# Designing an antibody Fv against the RutC family protein HI_0719

The target is the RutC family protein HI_0719 from Haemophilus influenzae.

Target sequence: MMTQIIHTEKAPAAIGPYVQAVDLGNLVLTSGQIPVNPATGEVPADIVAQARQSLENVKAIIEKAGLTAADIVKTTVFVKDLNDFAAVNAEYERFFKENNHPNFPARSCVEVARLPKDVGLEIEAIAVRK

Starting Fv, numbered sequentially along each chain: VH: QVQLQESGPGLVKPSETLSLTCTVSGFLSDFDTIHWVRQAPGKGLEWLGVIDVPGMTYYNTPFTSRLTISVDTSKNQFSLKLSSVTAADTAVYYCAREDGKAFDHWGQGTLVTVSS VL: EIVLTQSPDFQSVTPKEKVTITCRASQSTDGAAHWYQQKPDQSPKLLIKHTSELASGIPSRFSGSGSGTDFTLTINSLEAEDAATYYCQQLYVQIWTFGQGTKLEIK

A model of the two together, with the target as the first chain:
Amino acid sequence: MMTQIIHTEKAPAAIGPYVQAVDLGNLVLTSGQIPVNPATGEVPADIVAQARQSLENVKAIIEKAGLTAADIVKTTVFVKDLNDFAAVNAEYERFFKENNHPNFPARSCVEVARLPKDVGLEIEAIAVRK
Amino acid sequence: QVQLQESGPGLVKPSETLSLTCTVSGFLSDFDTIHWVRQAPGKGLEWLGVIDVPGMTYYNTPFTSRLTISVDTSKNQFSLKLSSVTAADTAVYYCAREDGKAFDHWGQGTLVTVSS
Amino acid sequence: EIVLTQSPDFQSVTPKEKVTITCRASQSTDGAAHWYQQKPDQSPKLLIKHTSELASGIPSRFSGSGSGTDFTLTINSLEAEDAATYYCQQLYVQIWTFGQGTKLEIK
Repeated sequence: MMTQIIHTEKAPAAIGPYVQAVDLGNLVLTSGQIPVNPATGEVPADIVAQARQSLENVKAIIEKAGLTAADIVKTTVFVKDLNDFAAVNAEYERFFKENNHPNFPARSCVEVARLPKDVGLEIEAIAVRK
Repeated sequence: QVQLQESGPGLVKPSETLSLTCTVSGFLSDFDTIHWVRQAPGKGLEWLGVIDVPGMTYYNTPFTSRLTISVDTSKNQFSLKLSSVTAADTAVYYCAREDGKAFDHWGQGTLVTVSS
Repeated sequence: EIVLTQSPDFQSVTPKEKVTITCRASQSTDGAAHWYQQKPDQSPKLLIKHTSELASGIPSRFSGSGSGTDFTLTINSLEAEDAATYYCQQLYVQIWTFGQGTKLEIK
């Protein structure tokens, strides 16, 4: 099995010792995506906008691998404050419905002490190629 | 209004460490990303590396063993150190701010000559 | 790592002519190209970001286009002040790479 590196300019550049995703053939594993706008370098102030931005960054990476957001089978959602969970969850649901996801991914959601750039959330994903 | 200013010694001896500072006028946000670029006399632009305000870095392949980029947010300063210099490291050194993967603000540049 | 090759290396041009500078990447990417202008003894200045978006304050005679491996900077009606060296730039994976430069002079 050959591991391939996935890179797209439609997601934030990986600054540091990591890549945006690795493609294992049948699986694609993304790095955690903080809600940086890849064109402007800015982070939205609003947590719902941050959730959307992180999910769109994940989607861009998955699409570069030749898959769609409907192929995502697992997400991990890291939040700074679980009191935001209901708002994040609503946007998460809208995102996967808009992308025609058949069943929603498996998910973990956890509160963390701190995230890079002091953002409100970070999302990573695993997708399957069938 | 963002302004960047490079400073440091203009002459460095071979085998020593070249050390430069980029001072940013105005407020640094946690989302700012600063690049270092050099230009040998009469030559093109060569990207050296990048740092963000939290301090994560990535260096161009030829420089991974000799280059250190750092930030001191209390002083609005970014620093570059290049060890074991030779005459090939003689160049004008620039710092530049990234705006969505392009470099929209550049310092004036500072010439560093490596000579005995 | 990619190599960006610009063409031509040098061109002597007449004012009001249309000038086209090309930038070819050694590998196809979904990436954009950015373009910079550098006048003698000055810092580079951003002209075009994301292949076709004019940077703030840049005259509309400048335009950019391209995709894949081939990108183009166009100056539709050259002015004397446009004499400079032009560089394309692309991010590939984690390395920002510049083309070798294209020098324009006015006849």

Structures and binding outcomes alike are computed predictions, not measurements.

## The CDR3 loops of both chains

The first design changes G to Y at position 100 of the heavy chain. This CDR-H3 glycine lightly brushes the target loop from P38 to G41. The mutation is predicted to be tolerated, with no clear gain, so the glycine stays. In a shifted pose, the tyrosine hydrogen bonds to the backbone of target P38 and rests against P38, T40 and G41. Heavy D30 gains a salt bridge to target R114 but loses its backbone hydrogen bond to K117, so gains and losses may cancel.

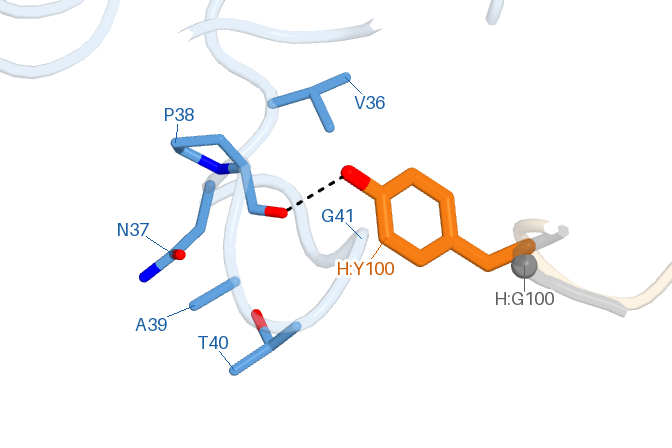
Heavy G to Y at position 100 beside target V36 to G41, with the old binder laid onto the new pose, the old side chain gray, the new one orange and target residues blue. In every panel, a dashed line is a polar contact in that particular model; some don't hold up in repeat predictions, and the text doesn't count them.

In the light chain, Q to H at position 90 replaces a CDR-L3 residue that has no stable contact with the target. This is expected to hurt binding, and the glutamine is kept. The complex cannot be modelled reliably, so contacts offer no explanation. A glutamine here often supports the shape of CDR-L3, a role histidine may fill poorly.

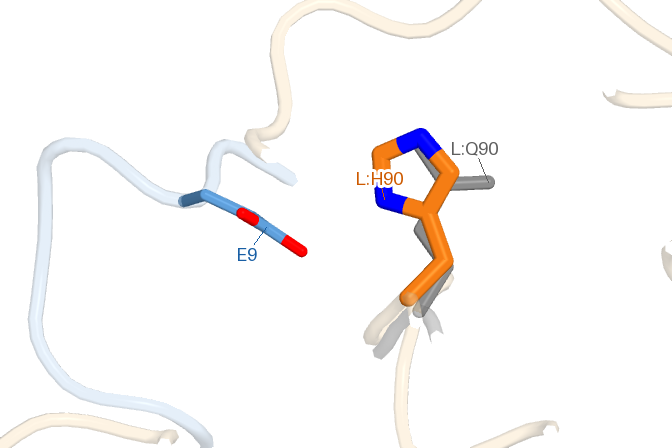
Light Q to H at position 90, shown with target E9.

The next mutation, heavy G to N at position 100, puts a small polar side chain where glycine skims target P38 to G41. The modelled interface deteriorates, and the mutation is dropped. No dependable binding arrangement emerges, which leaves the asparagine's contacts unknown.

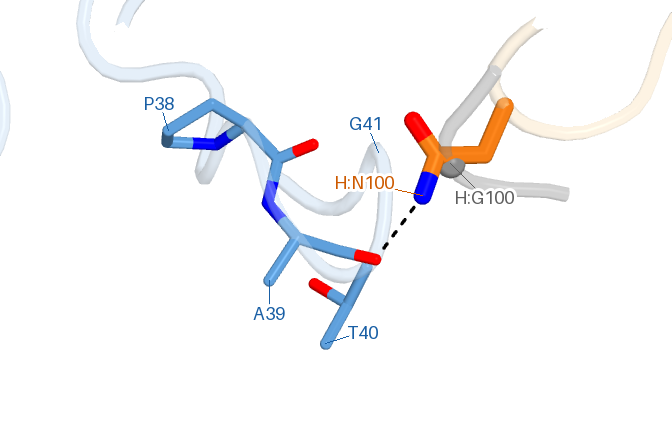
Heavy G to N at position 100, beside target P38, A39, T40 and G41.

Heavy G to A at position 100 adds only a methyl group to the same lightly touching residue. It is predicted to be damaging, so the starting Fv remains the best design so far. Again the pose is uncertain. Size alone cannot be the cause, since tyrosine is tolerated. Perhaps the loop favors glycine's backbone freedom, and tyrosine makes enough new contact to repay its loss.

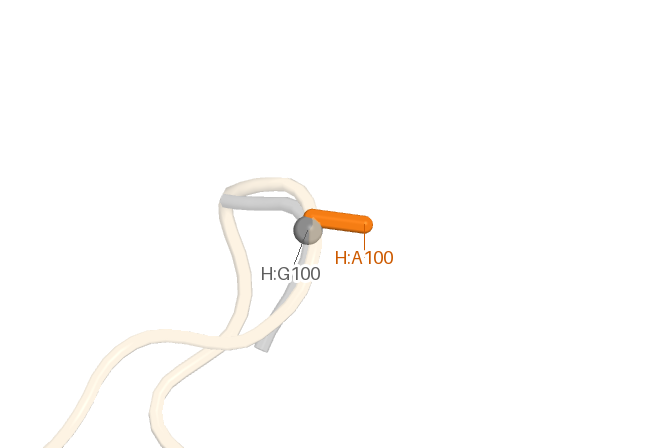
Heavy G to A at position 100, with the old binder laid onto the new pose and no target residue near enough to draw.

One step back along CDR-H3, heavy D to M at position 99 replaces an aspartate that grazes target A39 and T40. The modelled interface improves greatly, and this becomes the best design so far. The methionine makes only light contact with target T40, G41 and E42, while heavy K101 now lies against target P12. Removing a negative charge near E42 may help, as may sparing aspartate the cost of shedding water. The gain comes despite the loss of the heavy D30 hydrogen bond and heavy D52 salt bridge to target K117, and of light L91 packing against target H7.

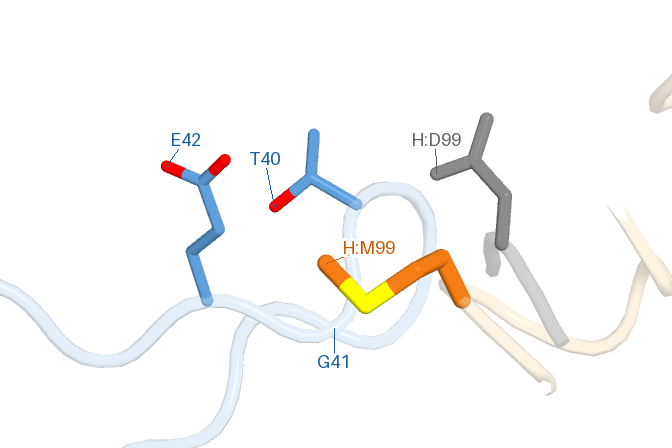
Heavy D to M at position 99, beside target T40, G41 and E42.

## The heavy chain around target I15 and T40

With heavy M99 in place, T to M at position 57 alters a heavy CDR-H2 residue that just reaches target I15 and G16. The mutation is expected to hurt and is not kept. Methionine touches the same residues just as lightly. Elsewhere, the heavy D52 salt bridge to target K117 returns, but packing is lost between heavy M56 and target P17, light H50 and target A39, and light L91 and target E9. The longer side chain may disturb the overall fit while adding little of its own.

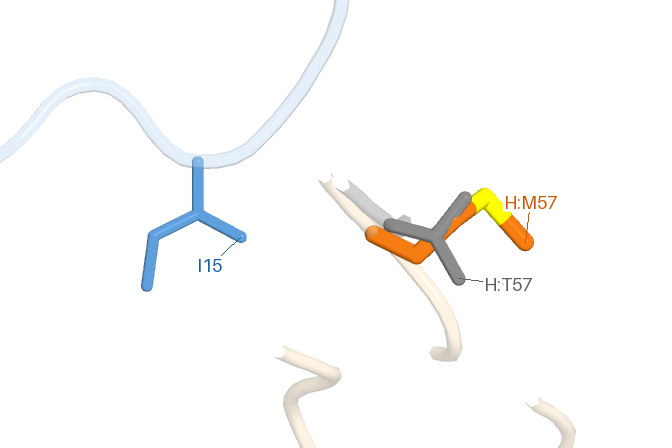
Heavy T to M at position 57, beside target I15.

Heavy G to V at position 100 introduces a branched side chain where glycine brushes target P38 to G41. The prediction is that this is severely damaging, and glycine is retained. Valine presses against target A39 and T40, and polar bonds to target K117 return, but heavy V50 and M56 lose their packing against target I15, and M56 also leaves P17. Valine restricts the backbone, which fits the idea that this position favors flexibility. Its local contacts seem to come at the expense of CDR-H2.

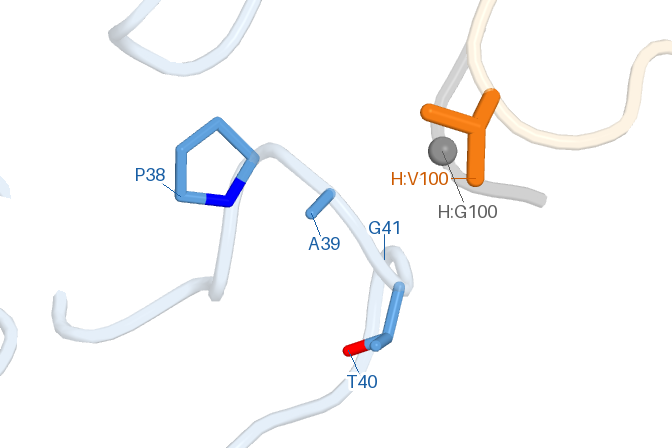
Heavy G to V at position 100, beside target P38, A39, T40 and G41.

In CDR-H2, heavy M to I at position 56 replaces a methionine lying across target I15, G16 and P17. The modelled interface deteriorates sharply, so the mutation is set aside. The Fv cannot be placed on the target with confidence. Both residues are hydrophobic and similar in size, so shape is a plausible cause: isoleucine branches next to the backbone and may crowd the loop.

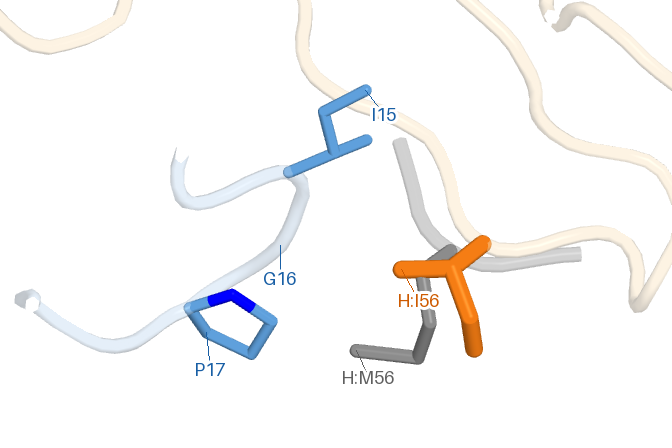
Heavy M to I at position 56, beside target I15, G16 and P17.

Nearby, heavy Y to N at position 58 removes a ring that has only glancing contact with target G16. Predicted binding is about the same, and tyrosine stays. The asparagine hydrogen bonds to the backbone of target A14 and G16 and sits against I15. Heavy D30 gains contacts with target R114 and K117, while heavy M56 loses target P17. New hydrogen bonds replace bonds to water, which may explain the lack of net benefit.

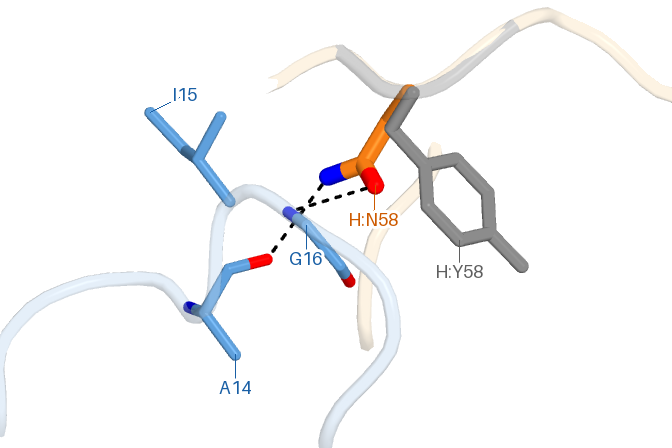
Heavy Y to N at position 58, beside target A14, I15 and G16.

## Residues at the margins of contact

Heavy D to Y at position 32 changes a CDR-H1 residue with no consistent target contact. This mutation is predicted to be advantageous, and it joins heavy M99 in the best design so far. The tyrosine makes no lasting contact either, so contacts do not explain the gain. It might steady the loop, or the benefit might lie in removing a negative charge.

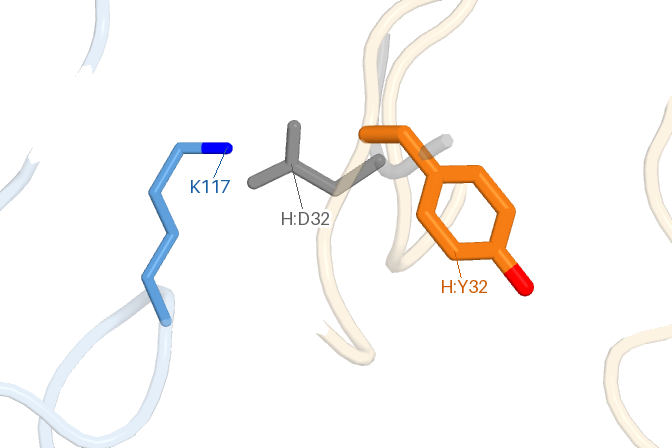
Heavy D to Y at position 32, shown with target K117.

On this background, heavy Y to S at position 58 shortens the side chain that grazes target G16. The modelled interface holds roughly level, and the mutation is not carried forward. Serine lightly touches target A14, I15 and G16, while light W96 loses its packing against target A13. As with asparagine, the result suggests that the ring contributes little.

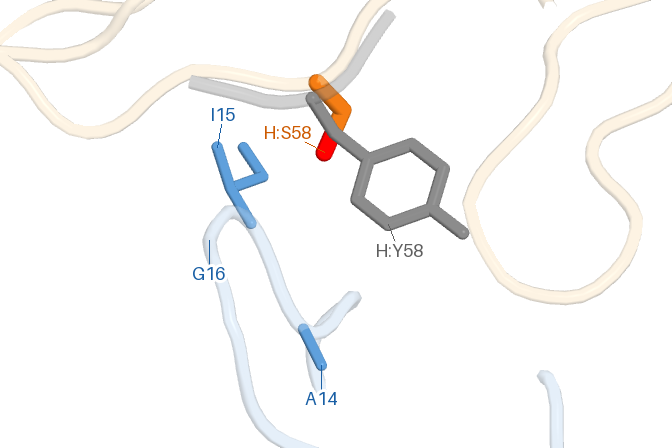
Heavy Y to S at position 58, beside target A14, I15 and G16.

Heavy M to T at position 99 replaces the methionine that skims target A39 to E42. Binding is expected to suffer, so methionine remains. Threonine brushes only target A39 and T40, much as aspartate does, although heavy K101 gains packing against target A13. Because threonine is also neutral, charge removal is probably not the whole of methionine's advantage. Its reach toward target G41 and E42 may matter too.

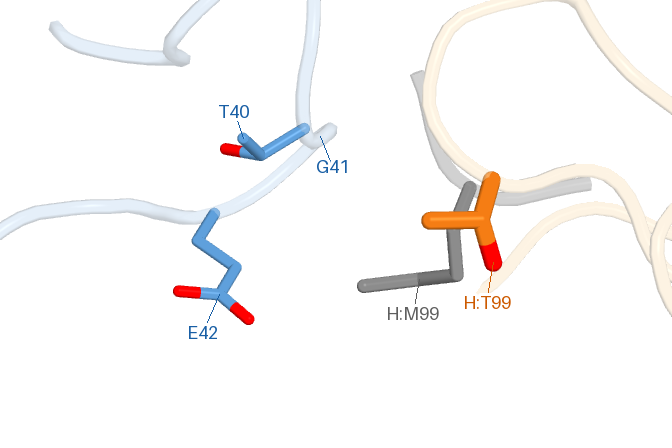
Heavy M to T at position 99, beside target T40, G41 and E42.

In CDR-L3, light Y to S at position 92 removes a ring in faint contact with target H7. The mutation is predicted to be highly damaging, and tyrosine is kept. Serine retains that faint contact. Heavy K101 loses its packing against target P12, while heavy T57 gains a backbone hydrogen bond with target G16 and light D30 settles against target E9. These shifts hardly account for so large an effect. The ring may instead brace the neighboring antibody loops.

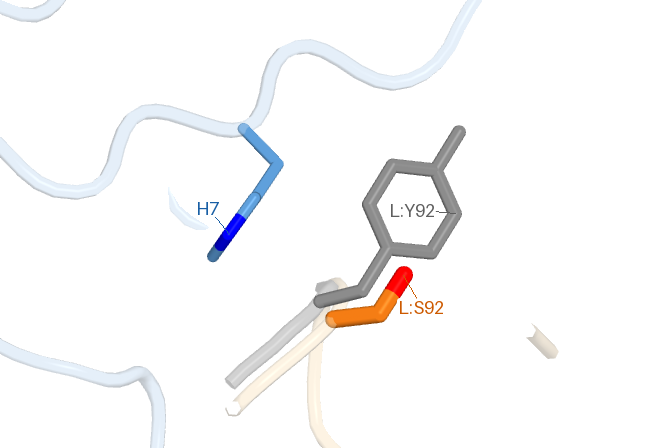
Light Y to S at position 92, beside target H7.

## CDR-H2 and the target loop from A14 to Y18

Heavy M to S at position 56 shortens a side chain that, in the best design so far, rests against target I15 and Y18. The modelled interface improves slightly, and the serine is carried forward. It keeps the packing against I15 but not Y18. A large hydrophobic group thus seems unnecessary here. Taken with isoleucine, the result suggests a preference for an unbranched side chain.

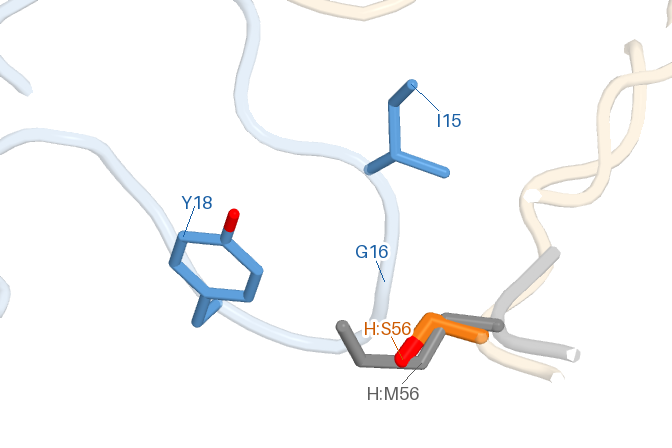
Heavy M to S at position 56, beside target I15, G16 and Y18.

With heavy S56 present, heavy Y to S at position 58 again replaces the tyrosine that brushes target G16. The change is predicted to be tolerated without advantage, so tyrosine remains. The serine now hydrogen bonds to the backbone of target G16, as does the backbone of heavy T57, and heavy K101 and light L91 both gain packing against target A13. As with asparagine, the added bonds may only offset the cost of displacing water.

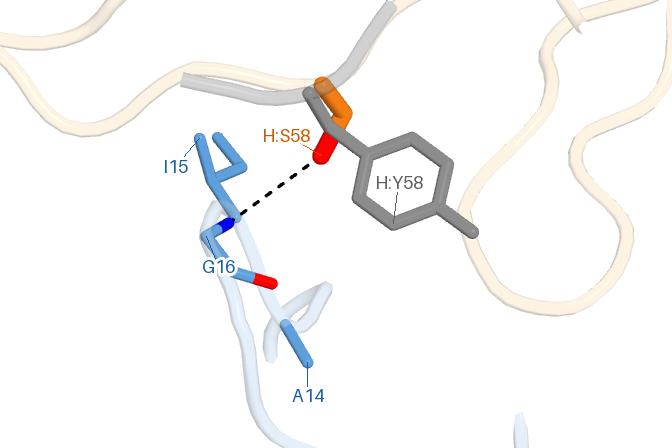
Heavy Y to S at position 58, shown with target A14, I15 and G16.

## What the target wants from a binder

The best design overall carries three heavy chain mutations: D to Y at position 32, M to S at position 56 and D to M at position 99. Its interface is modelled with confidence and is predicted to be far better than that of the starting Fv.

Best design: VH: QVQLQESGPGLVKPSETLSLTCTVSGFLSDFYTIHWVRQAPGKGLEWLGVIDVPGSTYYNTPFTSRLTISVDTSKNQFSLKLSSVTAADTAVYYCAREMGKAFDHWGQGTLVTVSS VL: EIVLTQSPDFQSVTPKEKVTITCRASQSTDGAAHWYQQKPDQSPKLLIKHTSELASGIPSRFSGSGSGTDFTLTINSLEAEDAATYYCQQLYVQIWTFGQGTKLEIK

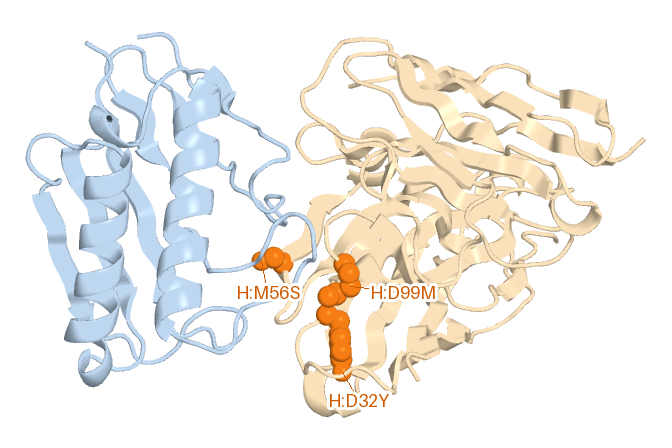
The whole final complex, with the target pale blue, the binder pale orange and the side chains that differ from the start as orange spheres.

The predictions favor a binder that hydrogen bonds to the exposed backbone of the target's loops. Heavy K101 does so at target E9 and A11, light Q94 at target A14, G16 and Y18, and light H50 at target A39. The backbone of light V93 bonds to target H7, and the acidic light D30 bonds to target T8 and E9 while forming a salt bridge with K64. Packing completes the site: heavy V50, D52 and S56 meet target I15, light W96 covers target A13, light L91 meets target E9, and heavy F31 lies against target K117 and D118. Apart from heavy position 56, these positions are not varied, so their roles rest on the modelled structure alone.

Among the varied heavy positions, the predictions favor a long, neutral methionine at 99, which rests against target G41 in the final complex. They also favor glycine at 100, with tyrosine tolerated, an unbranched residue at 56, with serine slightly ahead, and tyrosine over aspartate at 32. Heavy position 58 accepts tyrosine, asparagine or serine about equally.

They argue against alanine, asparagine or valine at heavy 100, isoleucine at heavy 56 and methionine at heavy 57. They also favor keeping light Q90 and Y92, even though these residues have little or no contact with the target.